Designing an antibody Fv against the END3 EH domain

The starting design is an antibody Fv modelled against the EH domain of the actin cytoskeleton-regulatory complex protein END3 from Eremothecium gossypii.

Target sequence: EIKKYWQIFSGLSPSDNKVTHDQVAPILHNSKLEAGVLGKIWFLSDIDGDGNLDFEEFVICMRLIFDMVNQNITAVPDELPDWLVPGSKVE

Starting design: VH: QVQLVQSGAEVKKPGASVKVSCKASGYTSIYRAIHWVRQAPGQGLEWMGYILMLYGLTKYNEKFRGKATMTSDTSASTAYMELSSLRSDDTAVYYCARGEGRYSGLAYWGQGTTVTVSS VL: DIVMTQSPSTLSASVGDRVTITCKASQDIKSRLAWYQQKPGKAPKLLISDASSLQSGVPSRFSGSGSGTEFTLTISSLQPDDFATYFCQQVRRSPYTFGQGTKLEIK

Structure prediction before any mutation:
């Protein structure tokens, strides 16, 4: 699963090991999730609020999309659970 | 340099509504939420909610759901908050504010908009 | 909702004093806490984010510490400009609640 996300991430032509919202946007829209859901997923993933995702943040974004699309969760949580927060971004 | 400039003071009668604006300049903030915070006279600060211009995501403090409606105009870099069915206890200074990320504090504040509700 | 309780509500001190303001959270907020200074008629000013990270332009006499549920703001040598009201805010979980404030007055 991580290897699959790395292949997708690398295919988006990252700069400084980050992908922009515009680069990720086709994936977001192809999910067919509602705009409010996409906004929540992005906001949870873009921890620094700089409009870019590093690979760890990208994996969060993809996992939330996947879980919503496959109905593994019925709603995006308001906050990331601790087990999903990247180690580099935990206090 | 980020600046948040709010609309001017308002005096309203009970039952009316008011719409406060918050224009961001110096940097696009579609990826960072604009928060609304109120302060009643002589009181502390209350977090009301935020709006993220990207996809129009809003989150309300449930205390203010139904009272406050947050919207935005991305092309104008402006966030709005409308207060409906005004009562005298809605009299307060209303601030917009923005941080640097999800878990950062609010580094940038508007000057505040005083809303006075009186008969 | 996470309740933030500040103590003391009012603090009287003299220029040059070391003062400490405490903020307690009703739940574990990790280090997701900010401190603000507010003077009458002005918007709050962010002093510290992430419990201990001093904001650019804030004098080094201000410091923050703590994690979990207990946090402190310390002013090592009080200056005339520091007489104001201080607020903590948790930014761990919405609603992002503030403490009730601590008014720091001249003794």
């Amino acid at each position: 699963e991580i290897k699959k996300y790395w292949q997708i991430f690398s295919g988006l032509s990252p700069s400084d090991n980050k992908v922009t919202h515009d680069q990720v946007a086709p994936i977001l829209h192809n999910s067919k999730l509602e705009a409010g859901v996409l906004g929540k997923i992005w906001f949870l993933s873009d921890i620094d609020g700089d409009g870019n995702l590093d690979f760890e943040e990208f994996v969060i974004c993809m996992r939330l999309i996947f879980d919503m699309v496959n109905q593994n969760i019925t709603a995006v949580p308001d906050e990331l659970p601790d087990w999903l927060v990247p180690g580099s971004k935990v206090e | 340099q980020v600046q948040l400039v709010q609309s001017g003071a308002e005096v309203k009668k009970p039952g009316a509504s008011v719409k406060v604006s918050c224009k961001a300049s110096g940097y696009t903030s579609i990826y960072r939420a604009i928060h609304w915070v109120r302060q009643a006279p002589g009181q502390g600060l209350e977090w009301m909610g935020y709006i993220l211009m990207l996809y129009g995501l809003t989150k309300y403090n449930e205390k203010f759901r139904g009272k406050a409606t947050m919207t935005s105009d991305t092309s104008a870099s402006t966030a709005y908050m409308e207060l409906s069915s005004l009562r005298s206890d809605d009299t307060a200074v209303y601030y917009c504010a923005r941080g640097e990320g999800r878990y950062s504090g609010l580094a940038y504040w508007g000057q505040g908009t005083t809303v006075t509700v009186s008969s | 909702d996470i309740v933030m309780t500040q103590s003391p509500s009012t603090l009287s001190a003299s220029v040059g004093d070391r003062v400490t303001i405490t903020c307690k959270a009703s739940q574990d907020i990790k280090s997701r806490l900010a401190w603000y200074q507010q003077k009458p008629g002005k918007a709050p000013k962010l002093l510290i984010s992430d419990a201990s990270s001093l904001q650019s332009g804030v004098p080094s006499r201000f410091s923050g510490s703590g994690s979990g549920t207990e946090f402190t703001l310390t002013i090592s040598s009080l200056q005339p400009d520091d007489f104001a009201t201080y607020f903590c805010q948790q930014v761990r979980r919405s609603p992002y609640t503030f403490g009730q404030g601590t008014k720091l007055e001249i003794k």

Binder residues are marked VH or VL and numbered sequentially along each chain; unmarked residues belong to the target. VH Ala33, VH Tyr50, VH Leu52 and VH Leu57 gather around target Phe43, while VH Tyr31, VH Leu54 and VH Tyr55 lie against His21. VH Lys59 and VH Arg102 form salt bridges with Asp78 and Glu79 respectively, and VL Lys30 and VL Arg92 pair with Asp82.

All structures here are computed, so every effect on binding is a prediction rather than a measurement. Each design makes one replacement in the template, meaning the best design so far.

1. VL Arg32 only grazes target Lys89. Which direction does binding move with VL Arg32 to Tyr? Prediction: Upward, and this design becomes the template. The tyrosine brushes Val85 and Val90, and VL Arg92 gains a hydrogen bond to the Leu80 backbone. With such light direct contact, the benefit may come from removing a positive charge near Lys89.

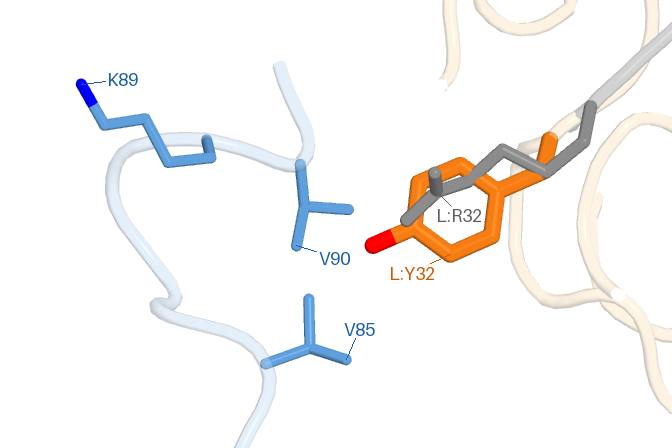
VL Arg32 to Tyr near Val85, Lys89 and Val90, with the old side chain gray, the new one orange and target residues blue. These views use one predicted model apiece and draw its polar contacts as dashes; the text goes by what most predictions agree on, which may be fewer bonds.

2. VH Tyr55 hydrogen-bonds to target His21 and rests against it, Ala35, Leu38 and Gly39. Does the VH Tyr55 to Asn variant bind less well than the template? Prediction: Yes, far less well. No reliable bound arrangement emerges. Asparagine can form hydrogen bonds, but it is probably too short to reach His21 while filling the ring's space.

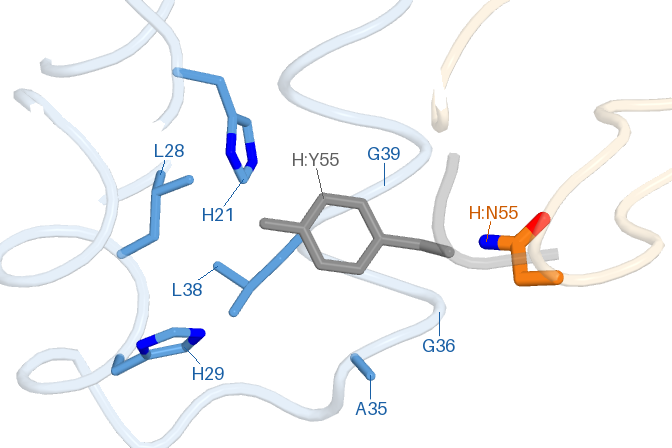
VH Tyr55 to Asn, with target His21, Ala35, Leu38 and Gly39.

3. VL Tyr96 lies against target Glu79 and hydrogen-bonds to it. Could VL Tyr96 to Trp weaken the interaction? Prediction: Unlikely; it should stay similar, and the template is unchanged. Tryptophan hardly reaches Glu79, but VL Lys30 picks up Val90, among other shifts that may offset the lost bond.

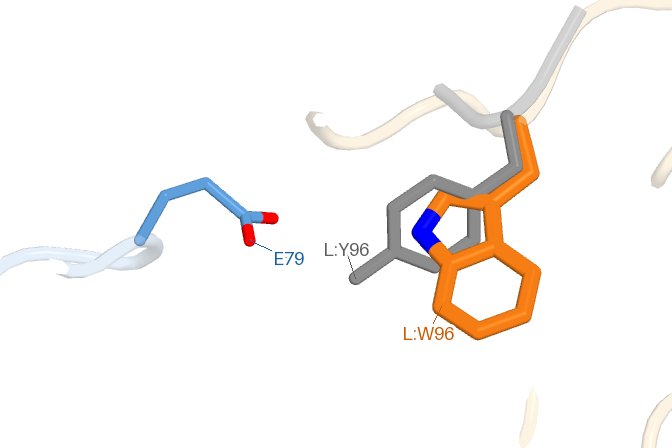
VL Tyr96 to Trp beside target Glu79.

4. VH Met53, in CDR-H2, has no lasting contact with the target. Which direction does binding move with VH Met53 to Pro? Prediction: Upward, and the proline joins the template. It makes no steady contact either, and VH Tyr31 loses its packing on Trp42, so the contacts do not explain the gain. Proline restricts the backbone and may steady the loop carrying VH Leu54 and VH Tyr55.

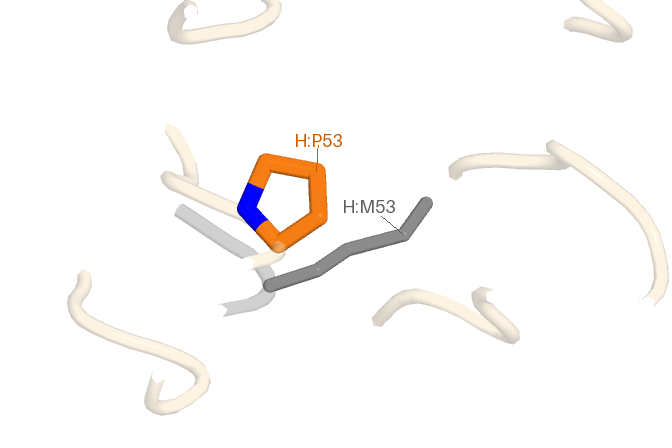
VH Met53 to Pro, with no target residue close enough to draw.

5. VH Tyr31 sits against target His21 and Gly51. Does the VH Tyr31 to Phe variant bind less well than the template? Prediction: No, about as well, and the template keeps tyrosine. Phenylalanine holds the same contacts and also meets Trp42, which suggests that the hydroxyl adds little here.

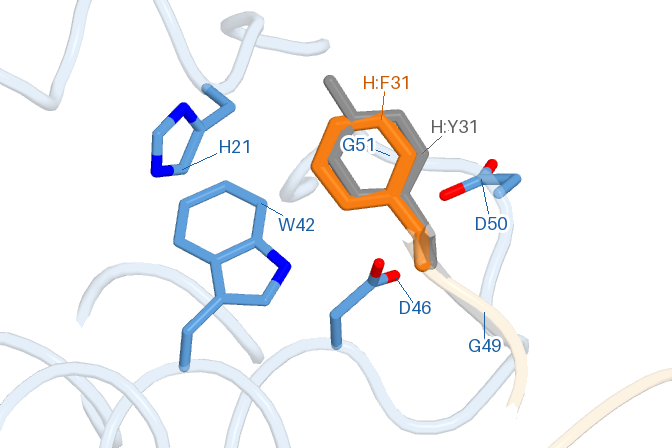
VH Tyr31 to Phe, with target His21, Trp42 and Gly51.

6. VL Ile29, in CDR-L1, makes no consistent target contact. Could VL Ile29 to Val weaken the interaction? Prediction: Yes, it likely weakens it, so isoleucine stays. Valine also stays off the target, yet Glu79 loses a hydrogen bond from VL Ser94 and packing from VL Tyr96. The larger isoleucine may help support the neighbouring CDR-L3 loop.

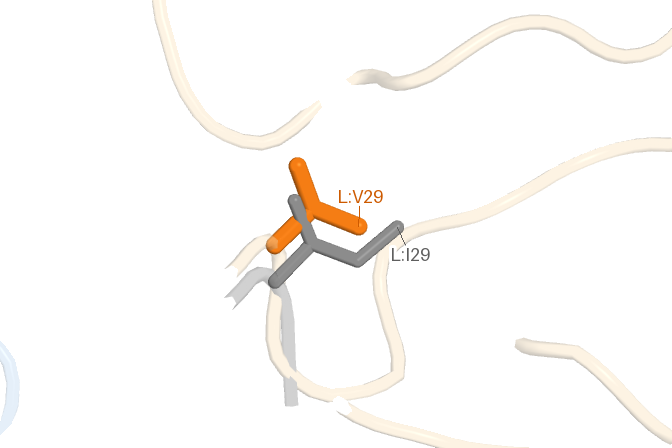
VL Ile29 to Val, with no target residue within drawing range.

7. VH Leu57 rests on target Lys40 and Phe43. Which direction does binding move with VH Leu57 to Phe? Prediction: Upward, and the replacement is carried forward. Phenylalanine keeps those contacts and adds Gly39, while VH Tyr55 gains packing on Ala35. Glycine leaves an open patch on a helix, which a broad ring plausibly covers better than leucine does.

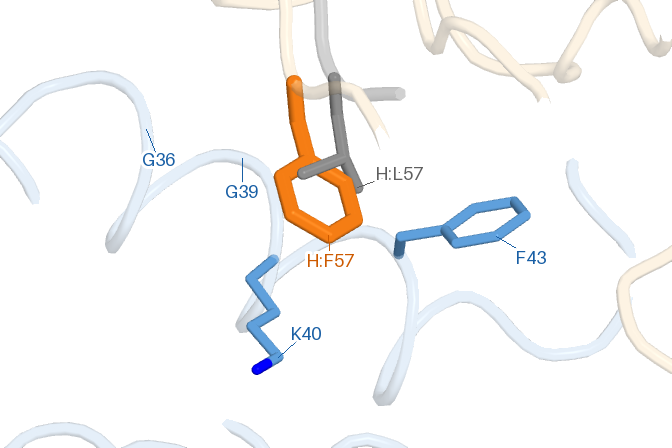
VH Leu57 to Phe, with target Gly36, Gly39, Lys40 and Phe43.

8. VL Tyr32 now leans on target Val85. Does the VL Tyr32 to Ser variant bind less well than the template? Prediction: No, about as well; the template stands. Serine only skims Val90, and VL Arg92 loses its bond to the Leu80 backbone. That so small a residue suffices suggests the gain in design 1 owes more to removing arginine than to adding a ring.

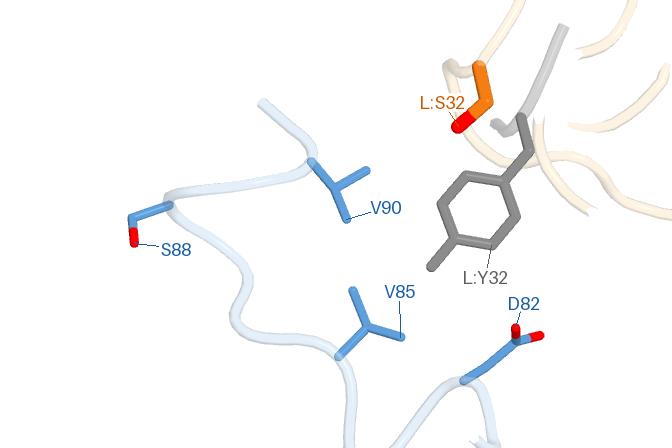
VL Tyr32 to Ser near target Val85 and Val90.

9. VH Tyr103 touches target Ile47 and Val85. Could VH Tyr103 to Leu weaken the interaction? Prediction: Unlikely; it should stay similar, and tyrosine is retained. Leucine makes no steady contact. Next door, VH Arg102 gives up its Ile47 packing and Glu79 salt bridge but hydrogen-bonds to the backbone of Phe43 and Leu44, which may compensate.

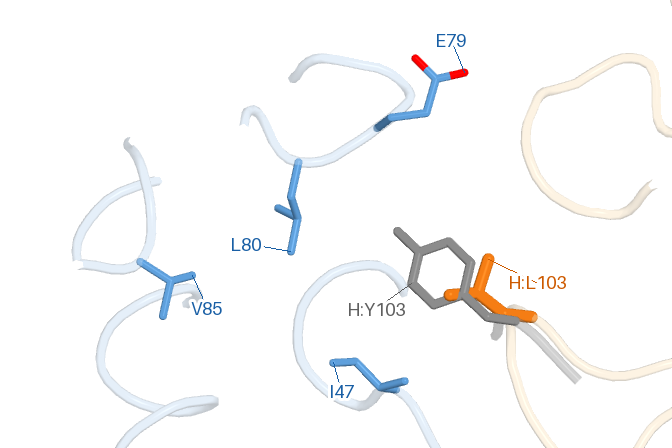
VH Tyr103 to Leu, with target Ile47, Glu79, Leu80 and Val85.

10. VH Tyr31 lies against target His21, Trp42 and Gly51 in the current template. Which direction does binding move with VH Tyr31 to Gly? Prediction: Sharply downward. The Fv can no longer be placed with confidence. Since phenylalanine is tolerated, the likely cause is the missing ring, perhaps compounded by the flexibility glycine gives a loop.

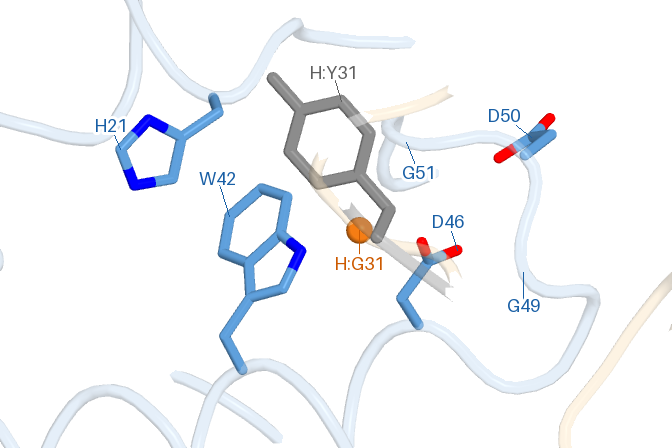
VH Tyr31 to Gly, with target His21, Trp42 and Gly51.

11. VL Lys30 packs against target Asp82 and forms a salt bridge with it. Does the VL Lys30 to Leu variant bind less well than the template? Prediction: No, about as well, and lysine stays. Leucine keeps the packing without the charge, while VL Asp50 and VL Ser53 gain contacts with Glu91. This salt bridge seems dispensable, possibly because VL Arg92 also pairs with Asp82.

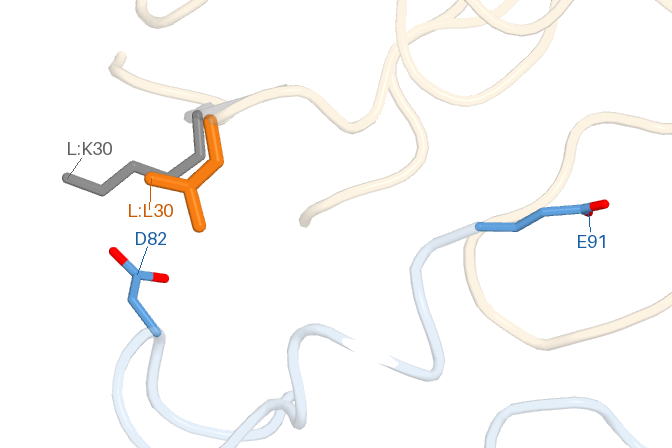
VL Lys30 to Leu near target Asp82 and Glu91.

12. VH Arg102 lies across target Phe43, Leu44 and Ile47, bonds backbone to backbone with Ile47, hydrogen-bonds to the Asp78 backbone and forms a salt bridge with Glu79. Could VH Arg102 to Trp weaken the interaction? Prediction: Yes, it likely weakens it. Tryptophan preserves the packing and the Ile47 bond, touches Glu79 and bonds to the Phe43 backbone. That apparently does not make up for arginine's polar links to Asp78 and Glu79, along with contacts lost nearby.

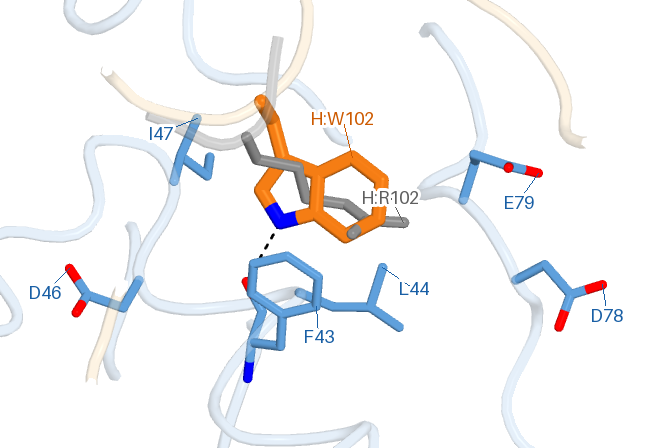
VH Arg102 to Trp, with target Phe43, Leu44, Ile47, Asp78 and Glu79.

13. VL Tyr32 still rests on target Val85. Which direction does binding move with VL Tyr32 to Thr? Prediction: Nowhere; it stays about flat, and the template is kept. Threonine lies against Val90 instead. VL Ser31 gains contact with Glu91, but VL Asp50 brings a like charge close to that glutamate. The position appears to accept uncharged side chains of quite different sizes.

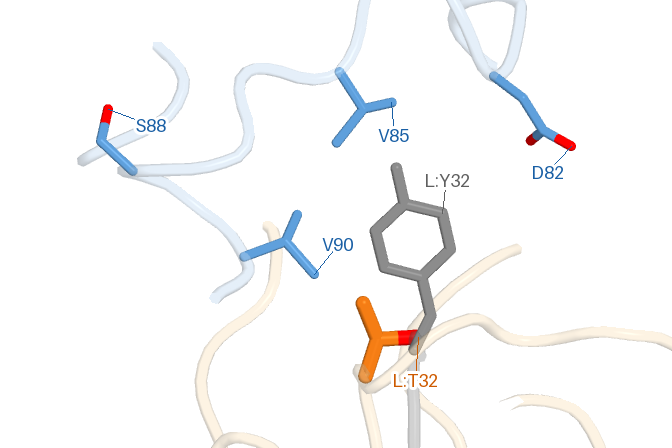
VL Tyr32 to Thr near target Val85 and Val90.

14. VH Arg102 spans the target's hydrophobic Phe43, Leu44 and Ile47 and its acidic Asp78 and Glu79. Does the VH Arg102 to Tyr variant bind less well than the template? Prediction: Yes, far less well. Tyrosine keeps the bonds to the Ile47 and Asp78 backbones but loses the salt bridge, and neither it nor VH Tyr103 packs against Ile47. Losing charge pairing and hydrophobic cover together may account for the large drop.

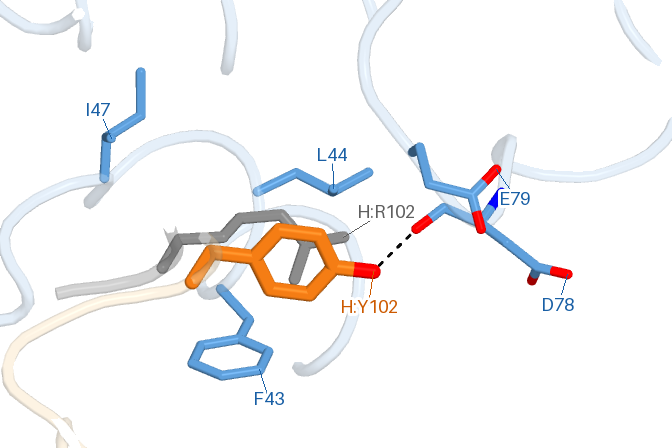
VH Arg102 to Tyr, with target Phe43, Leu44, Ile47, Asp78 and Glu79.

15. VH Tyr55 hydrogen-bonds to target His21 and now nestles among it, Leu28, Ala35, Leu38 and Gly39. Could VH Tyr55 to Phe weaken the interaction? Prediction: Yes, it likely weakens it greatly. Only the hydroxyl is removed, yet no dependable binding geometry remains. Taken with the asparagine result, this suggests that the site needs both the ring and the hydroxyl it presents to His21.

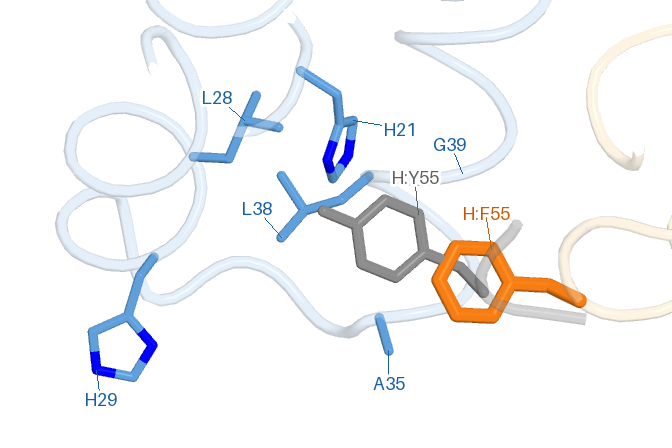
VH Tyr55 to Phe, with target His21, Leu28, Ala35, Leu38 and Gly39.

16. VH Arg102 combines packing on target Phe43, Leu44 and Ile47 with polar links to Asp78 and Glu79. Which direction does binding move with VH Arg102 to Leu? Prediction: Downward. Leucine retains the packing and the Ile47 backbone bond and even reaches Leu80, but the links to Asp78 and Glu79 vanish. Hydrophobic contact seems to do only part of arginine's job.

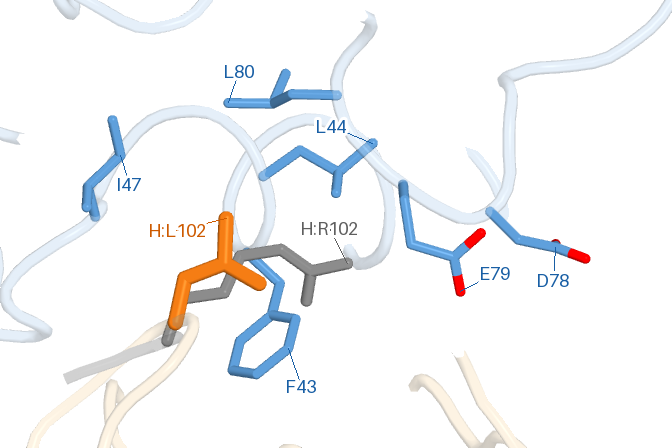
VH Arg102 to Leu, with target Phe43, Leu44, Ile47, Glu79 and Leu80.

17. VH Leu54 fits against target His21 and Trp42. Does the VH Leu54 to Thr variant bind less well than the template? Prediction: Yes, far less well. Threonine scarcely reaches His21 and leaves Trp42, while VH Arg102 loses its Ile47 packing and Glu79 salt bridge. A shorter, more polar side chain probably cannot cover these target rings, and the disturbance seems to spread.

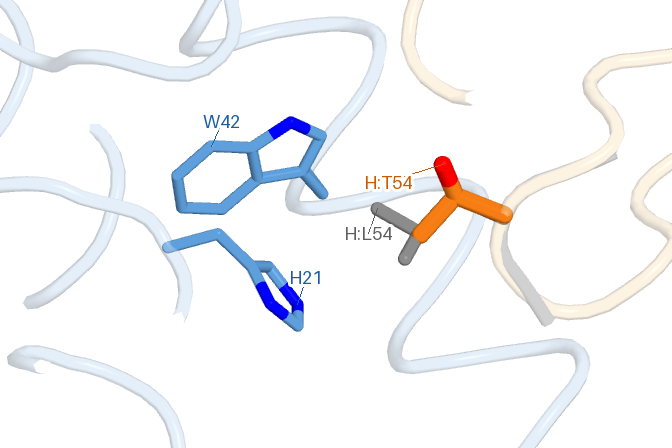
VH Leu54 to Thr beside target His21 and Trp42.

18. VH Arg102 remains the template's link between the target's Phe43, Leu44 and Ile47 patch and Asp78 and Glu79. Could VH Arg102 to Phe weaken the interaction? Prediction: Yes, it likely weakens it severely. The Fv's placement is too uncertain to read contacts from. Phenylalanine has neither arginine's charge nor its flexibility, though why it and tyrosine fare worse than tryptophan is not settled.

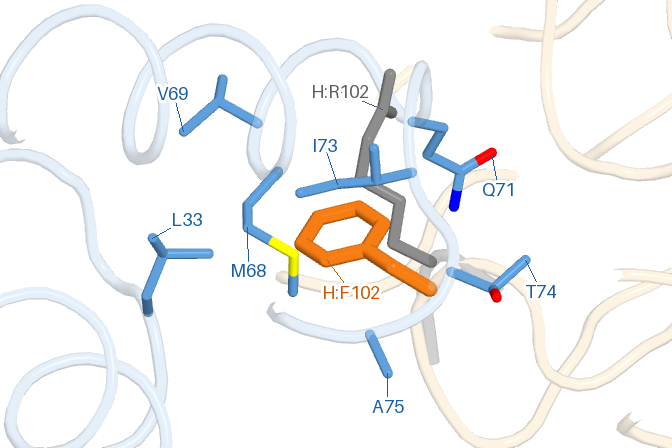
VH Arg102 to Phe, with the old binder laid onto the new pose near target Leu33, Met68, Val69 and Ile73.

19. VH Thr28, in CDR-H1, has no persistent target contact. Which direction does binding move with VH Thr28 to Asp? Prediction: Nowhere; it stays about flat, and threonine is kept. Aspartate does not engage the target either. Some contacts shift around VH Tyr55 and VH Arg102, but the new charge probably lies too far away to matter.

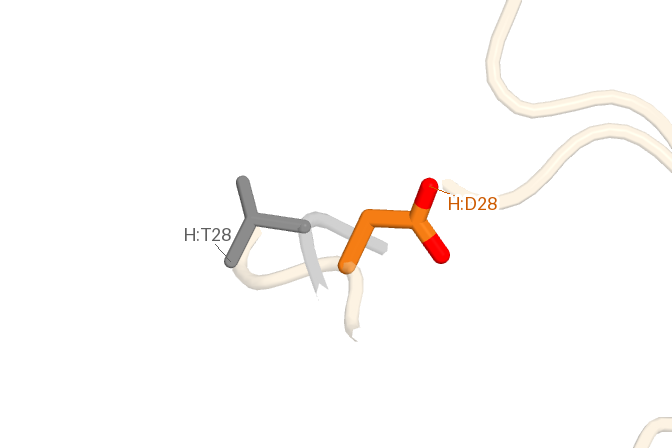
VH Thr28 to Asp, with no target residue near enough to show.

The best design overall is design 7, which carries VL Arg32 to Tyr, VH Met53 to Pro and VH Leu57 to Phe. It is predicted to bind far better than the starting design, and its interface is modelled with moderate confidence.

Final design: VH: QVQLVQSGAEVKKPGASVKVSCKASGYTSIYRAIHWVRQAPGQGLEWMGYILPLYGFTKYNEKFRGKATMTSDTSASTAYMELSSLRSDDTAVYYCARGEGRYSGLAYWGQGTTVTVSS VL: DIVMTQSPSTLSASVGDRVTITCKASQDIKSYLAWYQQKPGKAPKLLISDASSLQSGVPSRFSGSGSGTEFTLTISSLQPDDFATYFCQQVRRSPYTFGQGTKLEIK

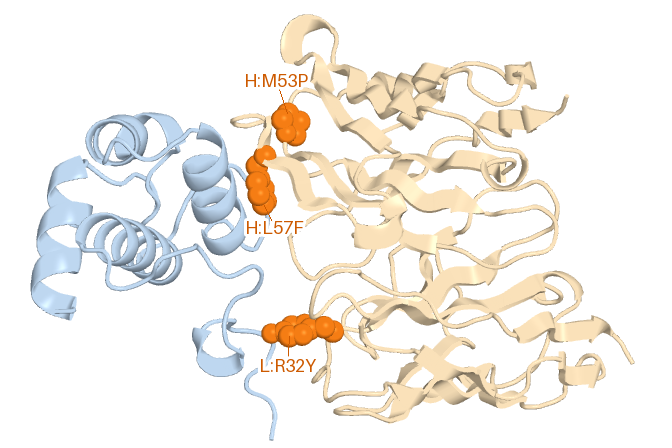
The whole final complex, with the target pale blue, the binder pale orange and side chains that differ from the start as orange spheres.

What does this target want from a binder? Around target His21 and Trp42, the predictions favor large side chains that pack closely: an aromatic ring at VH 31, leucine at VH 54 and tyrosine, with its hydroxyl, at VH 55. Over Gly39, Lys40 and Phe43, they prefer phenylalanine to leucine at VH 57. At VH 102 they favor arginine, whose long chain lies on a hydrophobic patch while its charged tip reaches Glu79. Behind these contacts they favor proline at VH 53 and isoleucine at VL 29, possibly for loop shape.

The predictions are more permissive elsewhere. Tyrosine, serine and threonine serve about equally at VL 32, and the replacements tried at VH 28, VH 103, VL 30 and VL 96 change little. They argue against arginine at VL 32, glycine at VH 31, threonine at VH 54, losing either the ring or the hydroxyl at VH 55, and trading VH Arg102 for an aromatic or purely hydrophobic side chain.